Mutating a minibinder against a Candidatus Accumulibacter coiled coil protein

The target is a coiled coil domain-containing protein from Candidatus Accumulibacter, possibly just one domain of it.

Target sequence: MSLKETKDAYIGKLKLQLDEWSADLDAIEAKARQADVEFKEKYQAKAEELRYQKTLAQGRINALQEAADDAWEELRNGSESIWGTVRQTFADAKAKFANK

Starting binder sequence: SSLSPAQKAEAERLFKELEEIVAASGMPEDKKKELLALTEQYINQPKMLKVIKAYVKAGLKMYERIRAAGDEEAKKQLDGTLAELLIILRQAQ

Computed backbone of the complex, before any changes:
């Protein structure tokens, strides 16, 4: 099994997760546009937070794409907690979005 | 273990490149200073050199897009890439 194949598979999984989060963010932004004054600020604040988190997740993917084959595991291990934080932030927003 | 002479030369080049992309970024000045200070602290560790190299290379690609066309999306991505490196370096402390 080649190291390139394993790295590409890992990056592919992260890109799919980022696509899901992008859709979640789009939905929250749409609700912010449709919300009345009472709820608009709440959705806008959440959208800003999620945009920041998405930017961090994209940064990890960009760095993984540039990592040498003998370095990508070090990058993976060093940034795993960041990905977990992004995942939790989107999960929490999705739950609030459904609960209102 | 410590860096080889080739790795030390690489670390010096990467740090200068990081200075350039940090200067081009929209990061607050205090975070720019912190990122450079932490990078200087950790870049001489072989494992951290590999991590820093990946982020600098990614940042350089975004920097090229910014210089060539003023690419606003690339500037946002540069800010995110550098912010993630800062978080990683903070966790190493």
């Amino acid at each position: 099994m080649s190291l390139k194949e394993t790295k590409d598979a890992y990056i592919g999984k992260l890109k799919l997760q980022l696509d899901e989060w992008s859709a979640d963010l789009d939905a929250i932004e749409a609700k912010a546009r449709q919300a009345d004054v009472e709820f608009k600020e709440k959705y806008q604040a959440k959208a800003e937070e999620l945009r920041y988190q998405k930017t961090l997740a994209q940064g990890r993917i960009n760095a993984l794409q540039e990592a040498a084959d003998d370095a990508w595991e070090e990058l993976r291990n060093g940034s795993e907690s960041i990905w977990g934080t992004v995942r939790q932030t989107f999960a929490d927003a999705k739950a609030k979005f459904a609960n209102k | 273990s410590s860096l080889s002479p080739a790795q030390k030369a690489e670390a010096e080049r990467l740090f200068k490149e990081l200075e350039e992309i940090v200067a081009a970024s929209g990061m607050p000045e205090d975070k720019k200073k912190e990122l450079l200070a932490l990078t200087e602290q950790y870049i001489n560790q072989p494992k951290m050199l590999k991590v820093i190299k990946a982020y600098v290379k990614a940042g350089l690609k975004m920097y090229e897009r910014i210089r060539a066309a003023g690419d606003e999306e690339a500037k946002k991505q540069l800010d995110g890439t550098l912010a993630e490196l800062l978080i990683i370096l903070r966790q190493a402390q």

All structures and binding outcomes here come from a prediction model rather than from measurement.

The first design puts K50Q + Q91W into the starting binder, our initial reference, and gives a large predicted loss. In the reference, binder K50 rests against target A71 and binder Q91 hydrogen bonds to target S81. The mutant has no reliable bound pose. Tryptophan may be too bulky to replace that polar contact, but either mutation could be responsible.

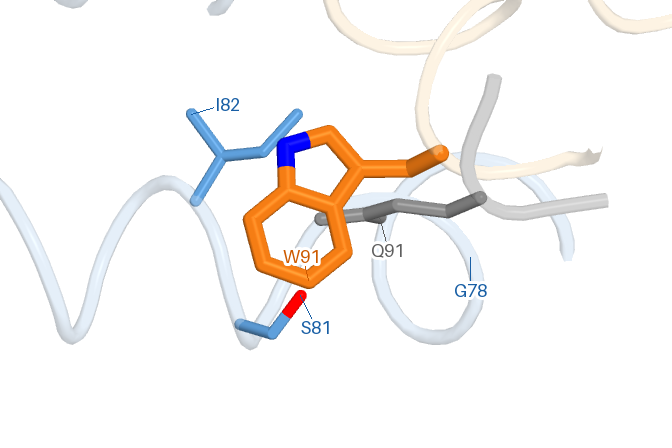
Q91W near target G78, S81 and I82, with the old side chain in gray, the new one in orange and target residues in blue. Only one of the repeated predictions is pictured each time, with dashes for its possible hydrogen bonds; the description keeps to bonds found in a majority of the models.

A54Q + E84K ranks far lower, and the model cannot settle on a complex. Binder A54, on helix 3, normally sits against target A63 and A67. Binder E84, on helix 4, touches target L56, R60 and I82 and hydrogen bonds to the R60 backbone. Glutamine could crowd the first site, and lysine could be repelled by the arginine at the second.

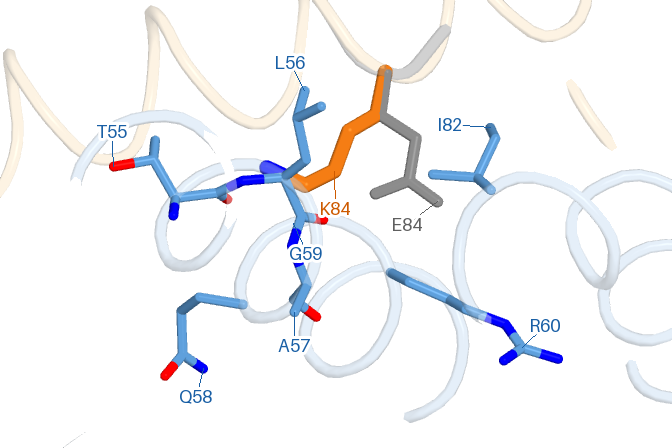
E84K laid onto the earlier design's pose, near target L56, R60 and I82.

With A54K + Q77V, predicted affinity decreases sharply and the pose is again uncertain. Binder Q77 only grazes target N62, so suspicion falls more on the long lysine replacing a closely fitted alanine, though this pair cannot separate the two.

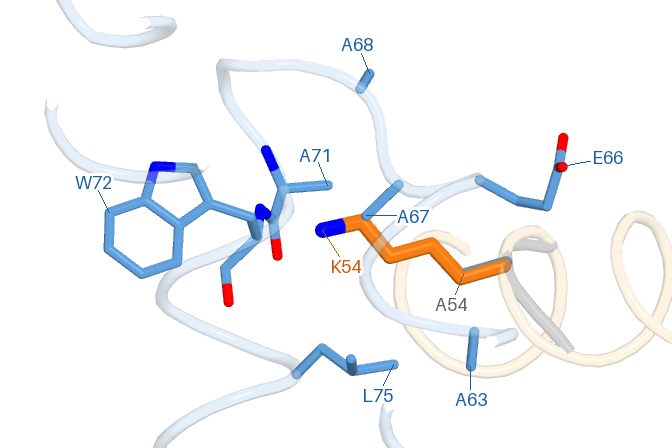
A54K laid onto the earlier design's pose, near target A63, E66 and A67.

A54E alone comes out far behind in the prediction, with no dependable pose. One substitution here is therefore enough to do the damage. Since neutral, positive and negative replacements have all appeared in large losses, size is the likeliest common cause: facing target A63 and A67, there seems to be room for little more than a methyl group.

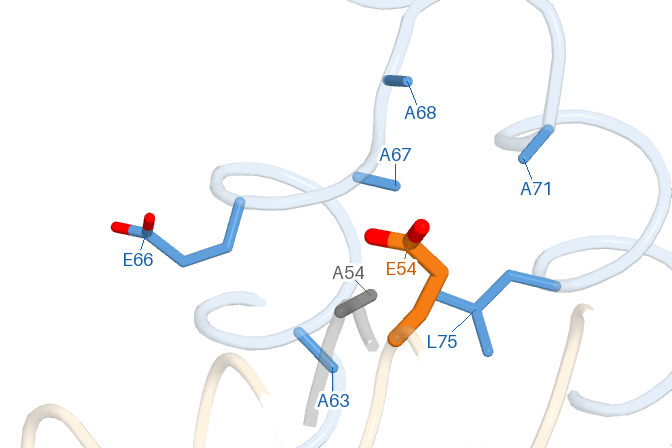
A54E near target A63, E66 and A67.

Y55Q + I88F brings a large predicted loss. In the reference, binder Y55 lies across target A63 and L75, while binder I88 meets target S79 and I82. Glutamine gives up a broad aromatic surface and phenylalanine adds bulk. Either might explain why the model can no longer place the binder with confidence.

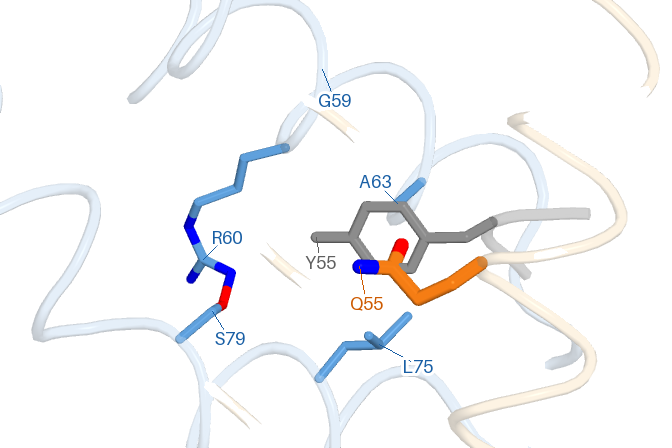
Y55Q near target A63, L75 and S79.

K31E + I87L ranks higher and becomes the reference. Binder position 31 makes no consistent contact with the target as either residue, and L87 touches the same target L56 and I82 that isoleucine did. The surroundings shift: binder Q77 now reaches target Q58 and binder Q91 reaches I82, while binder V51, E84 and I88 lose their contacts with target L75, L56 and I82, respectively. Leucine may seat the helix differently, although a contribution from K31E cannot be excluded.

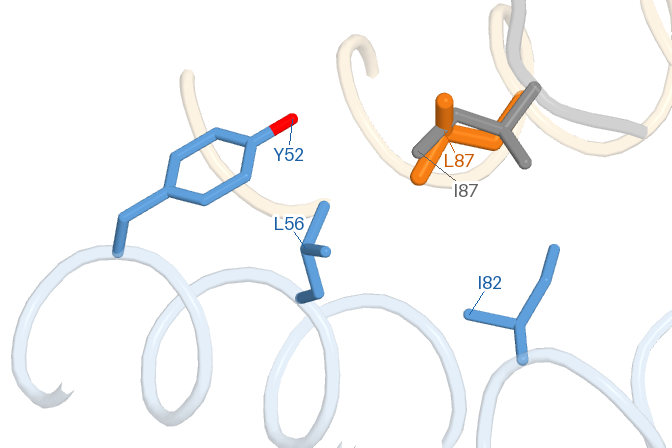
I87L near target Y52, L56 and I82.

K47Q + V51I ranks about level with the reference and is not kept. Binder Q47 leans on target E74 just as the lysine did, and binder I51 touches target L75 in addition to the E74 that valine reached. Unless the effects cancel, neither the charge at 47 nor the extra carbon at 51 matters much.

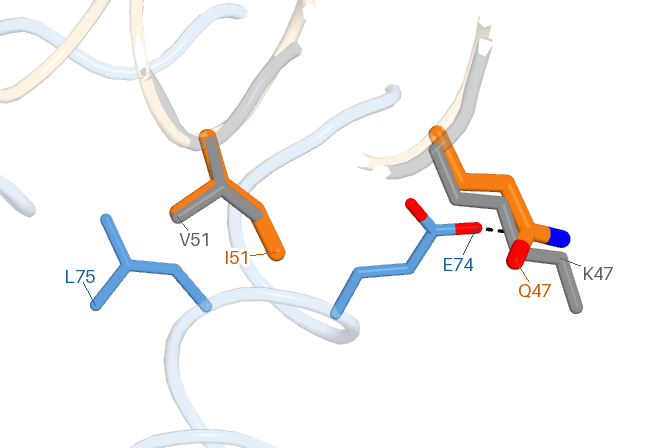
V51I and K47Q near target E74 and L75.

For A58G, predicted affinity decreases. The binder's alanine fits against target N62, whereas glycine only brushes N62 and E66. Removing the methyl group probably costs some packing, and glycine's flexibility also tends to destabilize a helix.

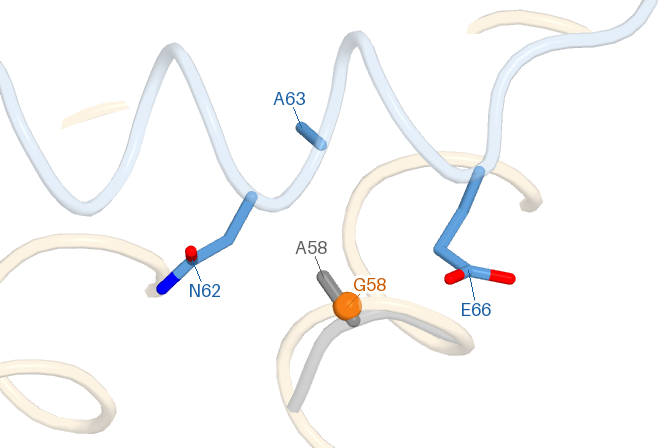
A58G near target N62, A63 and E66.

I88V gives a predicted gain and is carried forward. Binder position 88 contacts target S79 before and after, so the contacts alone do not explain it. Valine keeps the branched hydrophobic shape with one carbon fewer, which may let helix 4 settle more comfortably against the target.

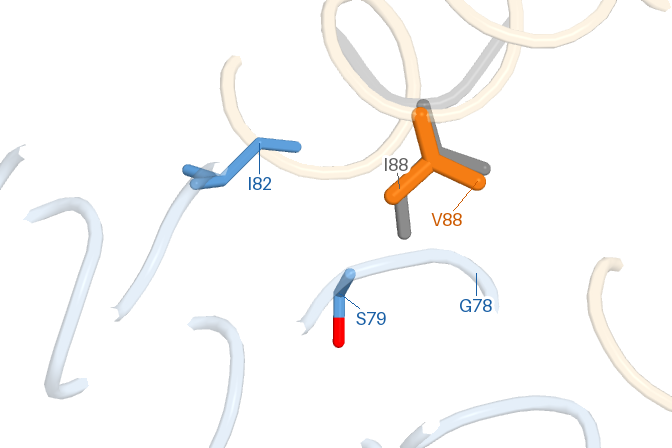
I88V near target G78, S79 and I82.

L87I, restoring the starting residue, ranks far lower. Both isomers at binder position 87 touch target L56 and I82, so again the contacts offer no explanation. Isoleucine branches closer to the backbone, which may fit this patch less well. With V88 present, leucine is clearly favored, which also suggests that I87L contributed to the earlier gain.

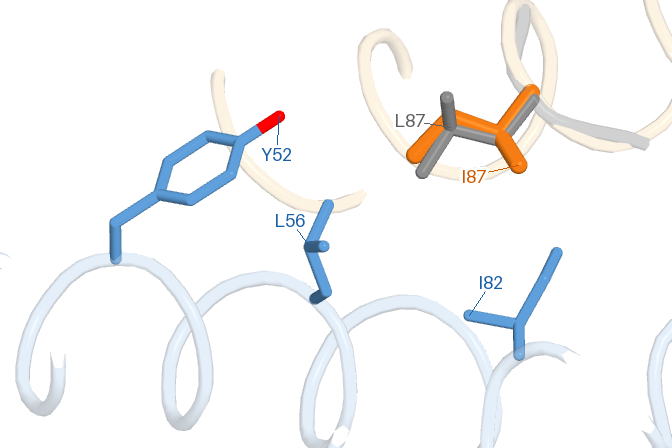
L87I near target Y52, L56 and I82.

K50R + M62Q + E84F comes out ahead in the prediction and is the new reference. Where binder E84 touched target R60 and I82, F84 also reaches L56 and S79. Binder R50 stays against target A71 but forms its salt bridge with target E74, where the lysine paired with D70. Binder Q62 has only a faint contact with target N62, which the methionine rested against.

Elsewhere, binder Q91 gains a hydrogen bond to the backbone of target G78, binder V51 leaves target E74, and binder Q77 loses its contacts with target Q58 and N62. An aromatic ring covering exposed leucine and isoleucine is an appealing explanation for the gain, but the three mutations arrive together and none can take sole credit.

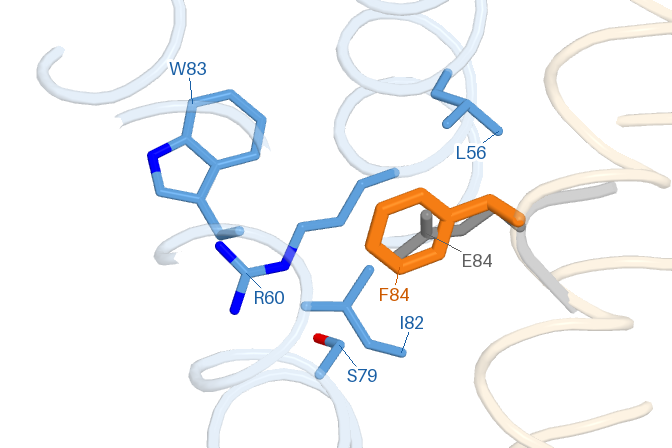
E84F near target L56, R60, S79 and I82.

Y55F + Q62L + G80L produces a large predicted loss and no trustworthy complex. Phenylalanine retains the ring that binder Y55 lays against target A63 and L75, and binder Q62 had little contact to lose. Binder G80 lies just off target T55, L56 and G59, so crowding by leucine is a plausible, though unisolated, cause.

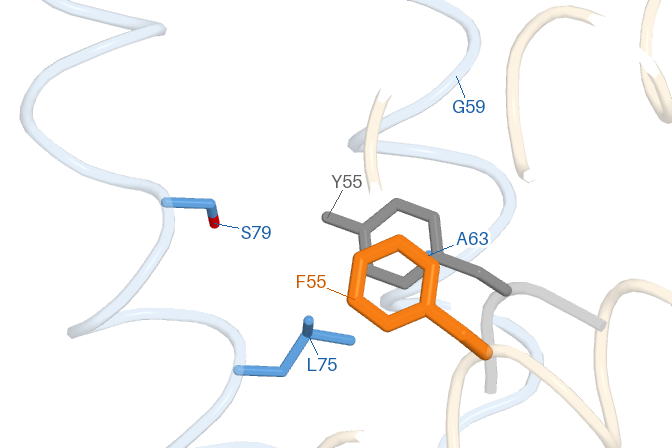
Y55F near target A63, L75 and S79.

With F84R, predicted affinity falls steeply and the binder has no well-defined position. The mutation removes the ring that covered target L56, R60, S79 and I82 and puts a positive charge beside R60. Glutamate was tolerated here, while both lysine and arginine appear in large losses, so charge repulsion may add to the cost of lost packing.

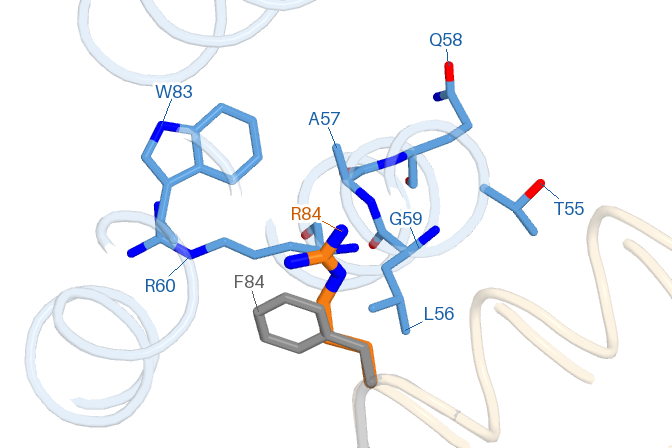
F84R laid onto the earlier design's pose, near target L56, R60 and W83.

G80I ranks far below the reference, leaving the pose unresolved. Binder G80 makes only glancing contact with target T55, L56 and G59, but that need not mean there is space to fill. Glycine facing glycine often lets helices approach closely, and a branched side chain could wedge them apart. The same reasoning fits the design containing G80L.

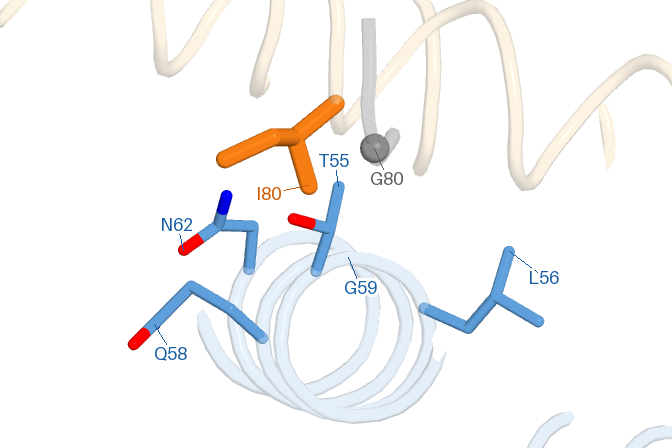
G80I near target T55, L56 and G59.

R50L leaves predicted affinity essentially unchanged, so arginine stays. Binder L50 keeps the contact with target A71 and gives up the salt bridge to E74. That bridge appears dispensable, as exposed ion pairs often are, which makes it a less likely source of the gain that came with K50R + M62Q + E84F.

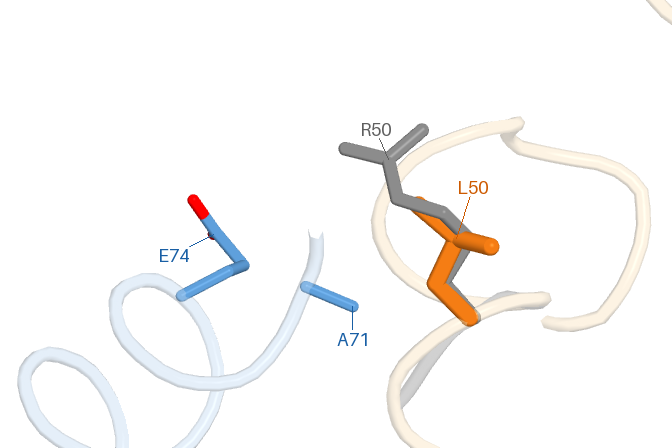
R50L near target A71 and E74.

E19K + Q91K ties with the reference in the prediction and is not adopted. Binder position 19 has no regular contact with the target either way. Binder K91 still lies against target I82 but lacks glutamine's hydrogen bond to the G78 backbone, so that bond also seems to contribute little.

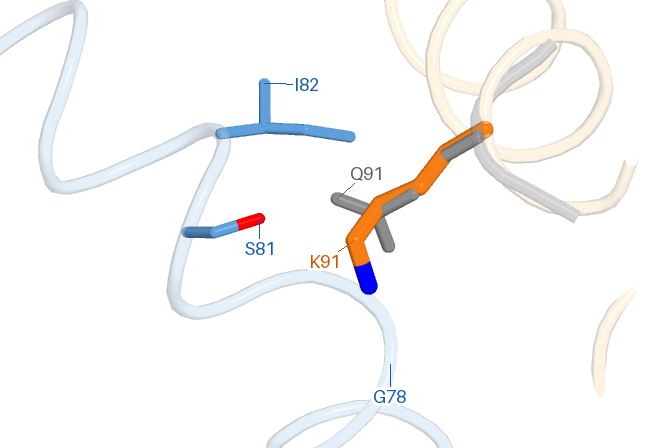
Q91K near target G78, S81 and I82.

K47L + A54M + L87P comes out far behind in the prediction, without a credible pose. Binder K47 touches target E74 and has been replaced before at no apparent cost, so the other mutations look more suspect. Methionine enlarges binder position 54 against target A67. Proline removes the leucine that meets target L56 and I82, and it is likely to distort helix 4.

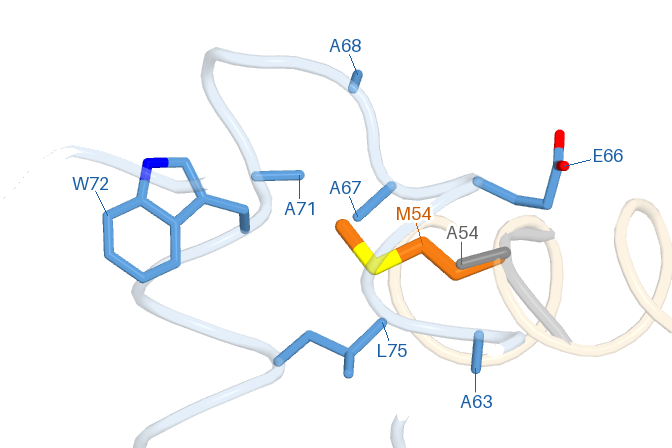
A54M laid onto the earlier design's pose, near target A63, A67 and L75.

T81K is a large predicted loss, and no convincing complex emerges. Binder T81 only skims target G59 and N62. Like neighboring G80, it may sit where the helices run too close together for a long side chain, particularly a charged one that needs water around it.

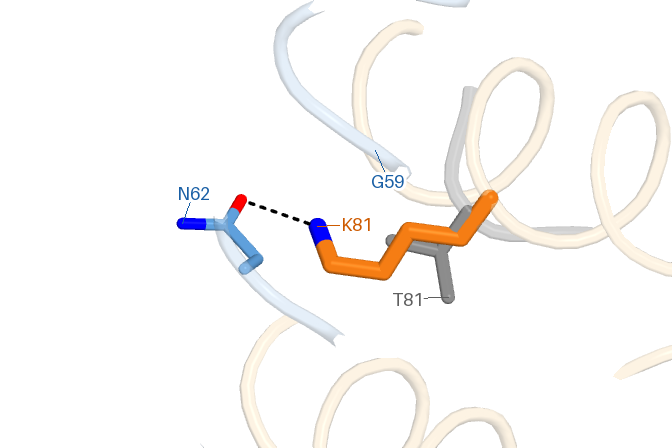
T81K near target G59 and N62.

A58L + T81N + V88L ranks far lower. Binder L58 adds target E66 to its N62 contact, binder N81 hydrogen bonds to N62, and binder L88 touches target S79 as well as the I82 that valine contacts in this reference. Binder Q91 trades its hydrogen bond to the target G78 backbone for one to S81. The added contacts do not explain the loss. All three side chains grow, which may disturb a close fit, but the blame cannot be divided.

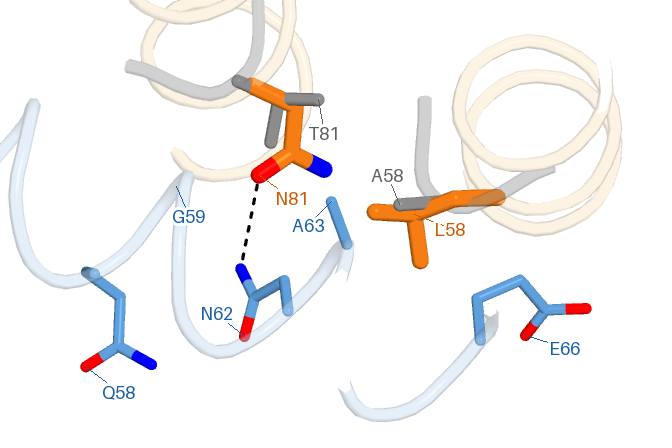
A58L and T81N near target G59, N62 and E66.

The best design overall carries K31E + K50R + M62Q + E84F + I87L + I88V. It ranks far higher than the starting binder and has a confidently predicted interface.

Final binder sequence: SSLSPAQKAEAERLFKELEEIVAASGMPEDEKKELLALTEQYINQPKMLRVIKAYVKAGLKQYERIRAAGDEEAKKQLDGTLAFLLLVLRQAQ

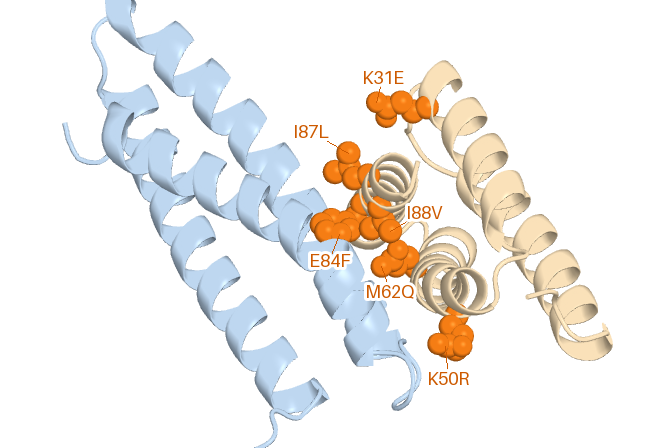
The whole final complex, with the target in pale blue, the binder in pale orange and side chains that differ from the start as orange spheres.

Against this target, the predictions favor hydrophobic side chains of the right shape on binder helix 4, facing the patch around target L56 and I82: phenylalanine at 84, leucine rather than isoleucine at 87, and a compact valine at 88. On helix 3, they favor alanine at 54 against target A67 and at 58 against target N62. Binder Y55 covers target A63 and L75 and is sensible to keep, although it was never changed alone.

The polar contacts at binder positions 47, 50 and 91 look more negotiable, while the salt bridge from binder K61 to target E66 remains untested. The predictions argue against enlarging binder A54, G80 or T81, trimming A58 to glycine, or placing a positive charge at 84 beside target R60. Where the helices approach most closely, they favor keeping side chains small over reaching for extra contacts.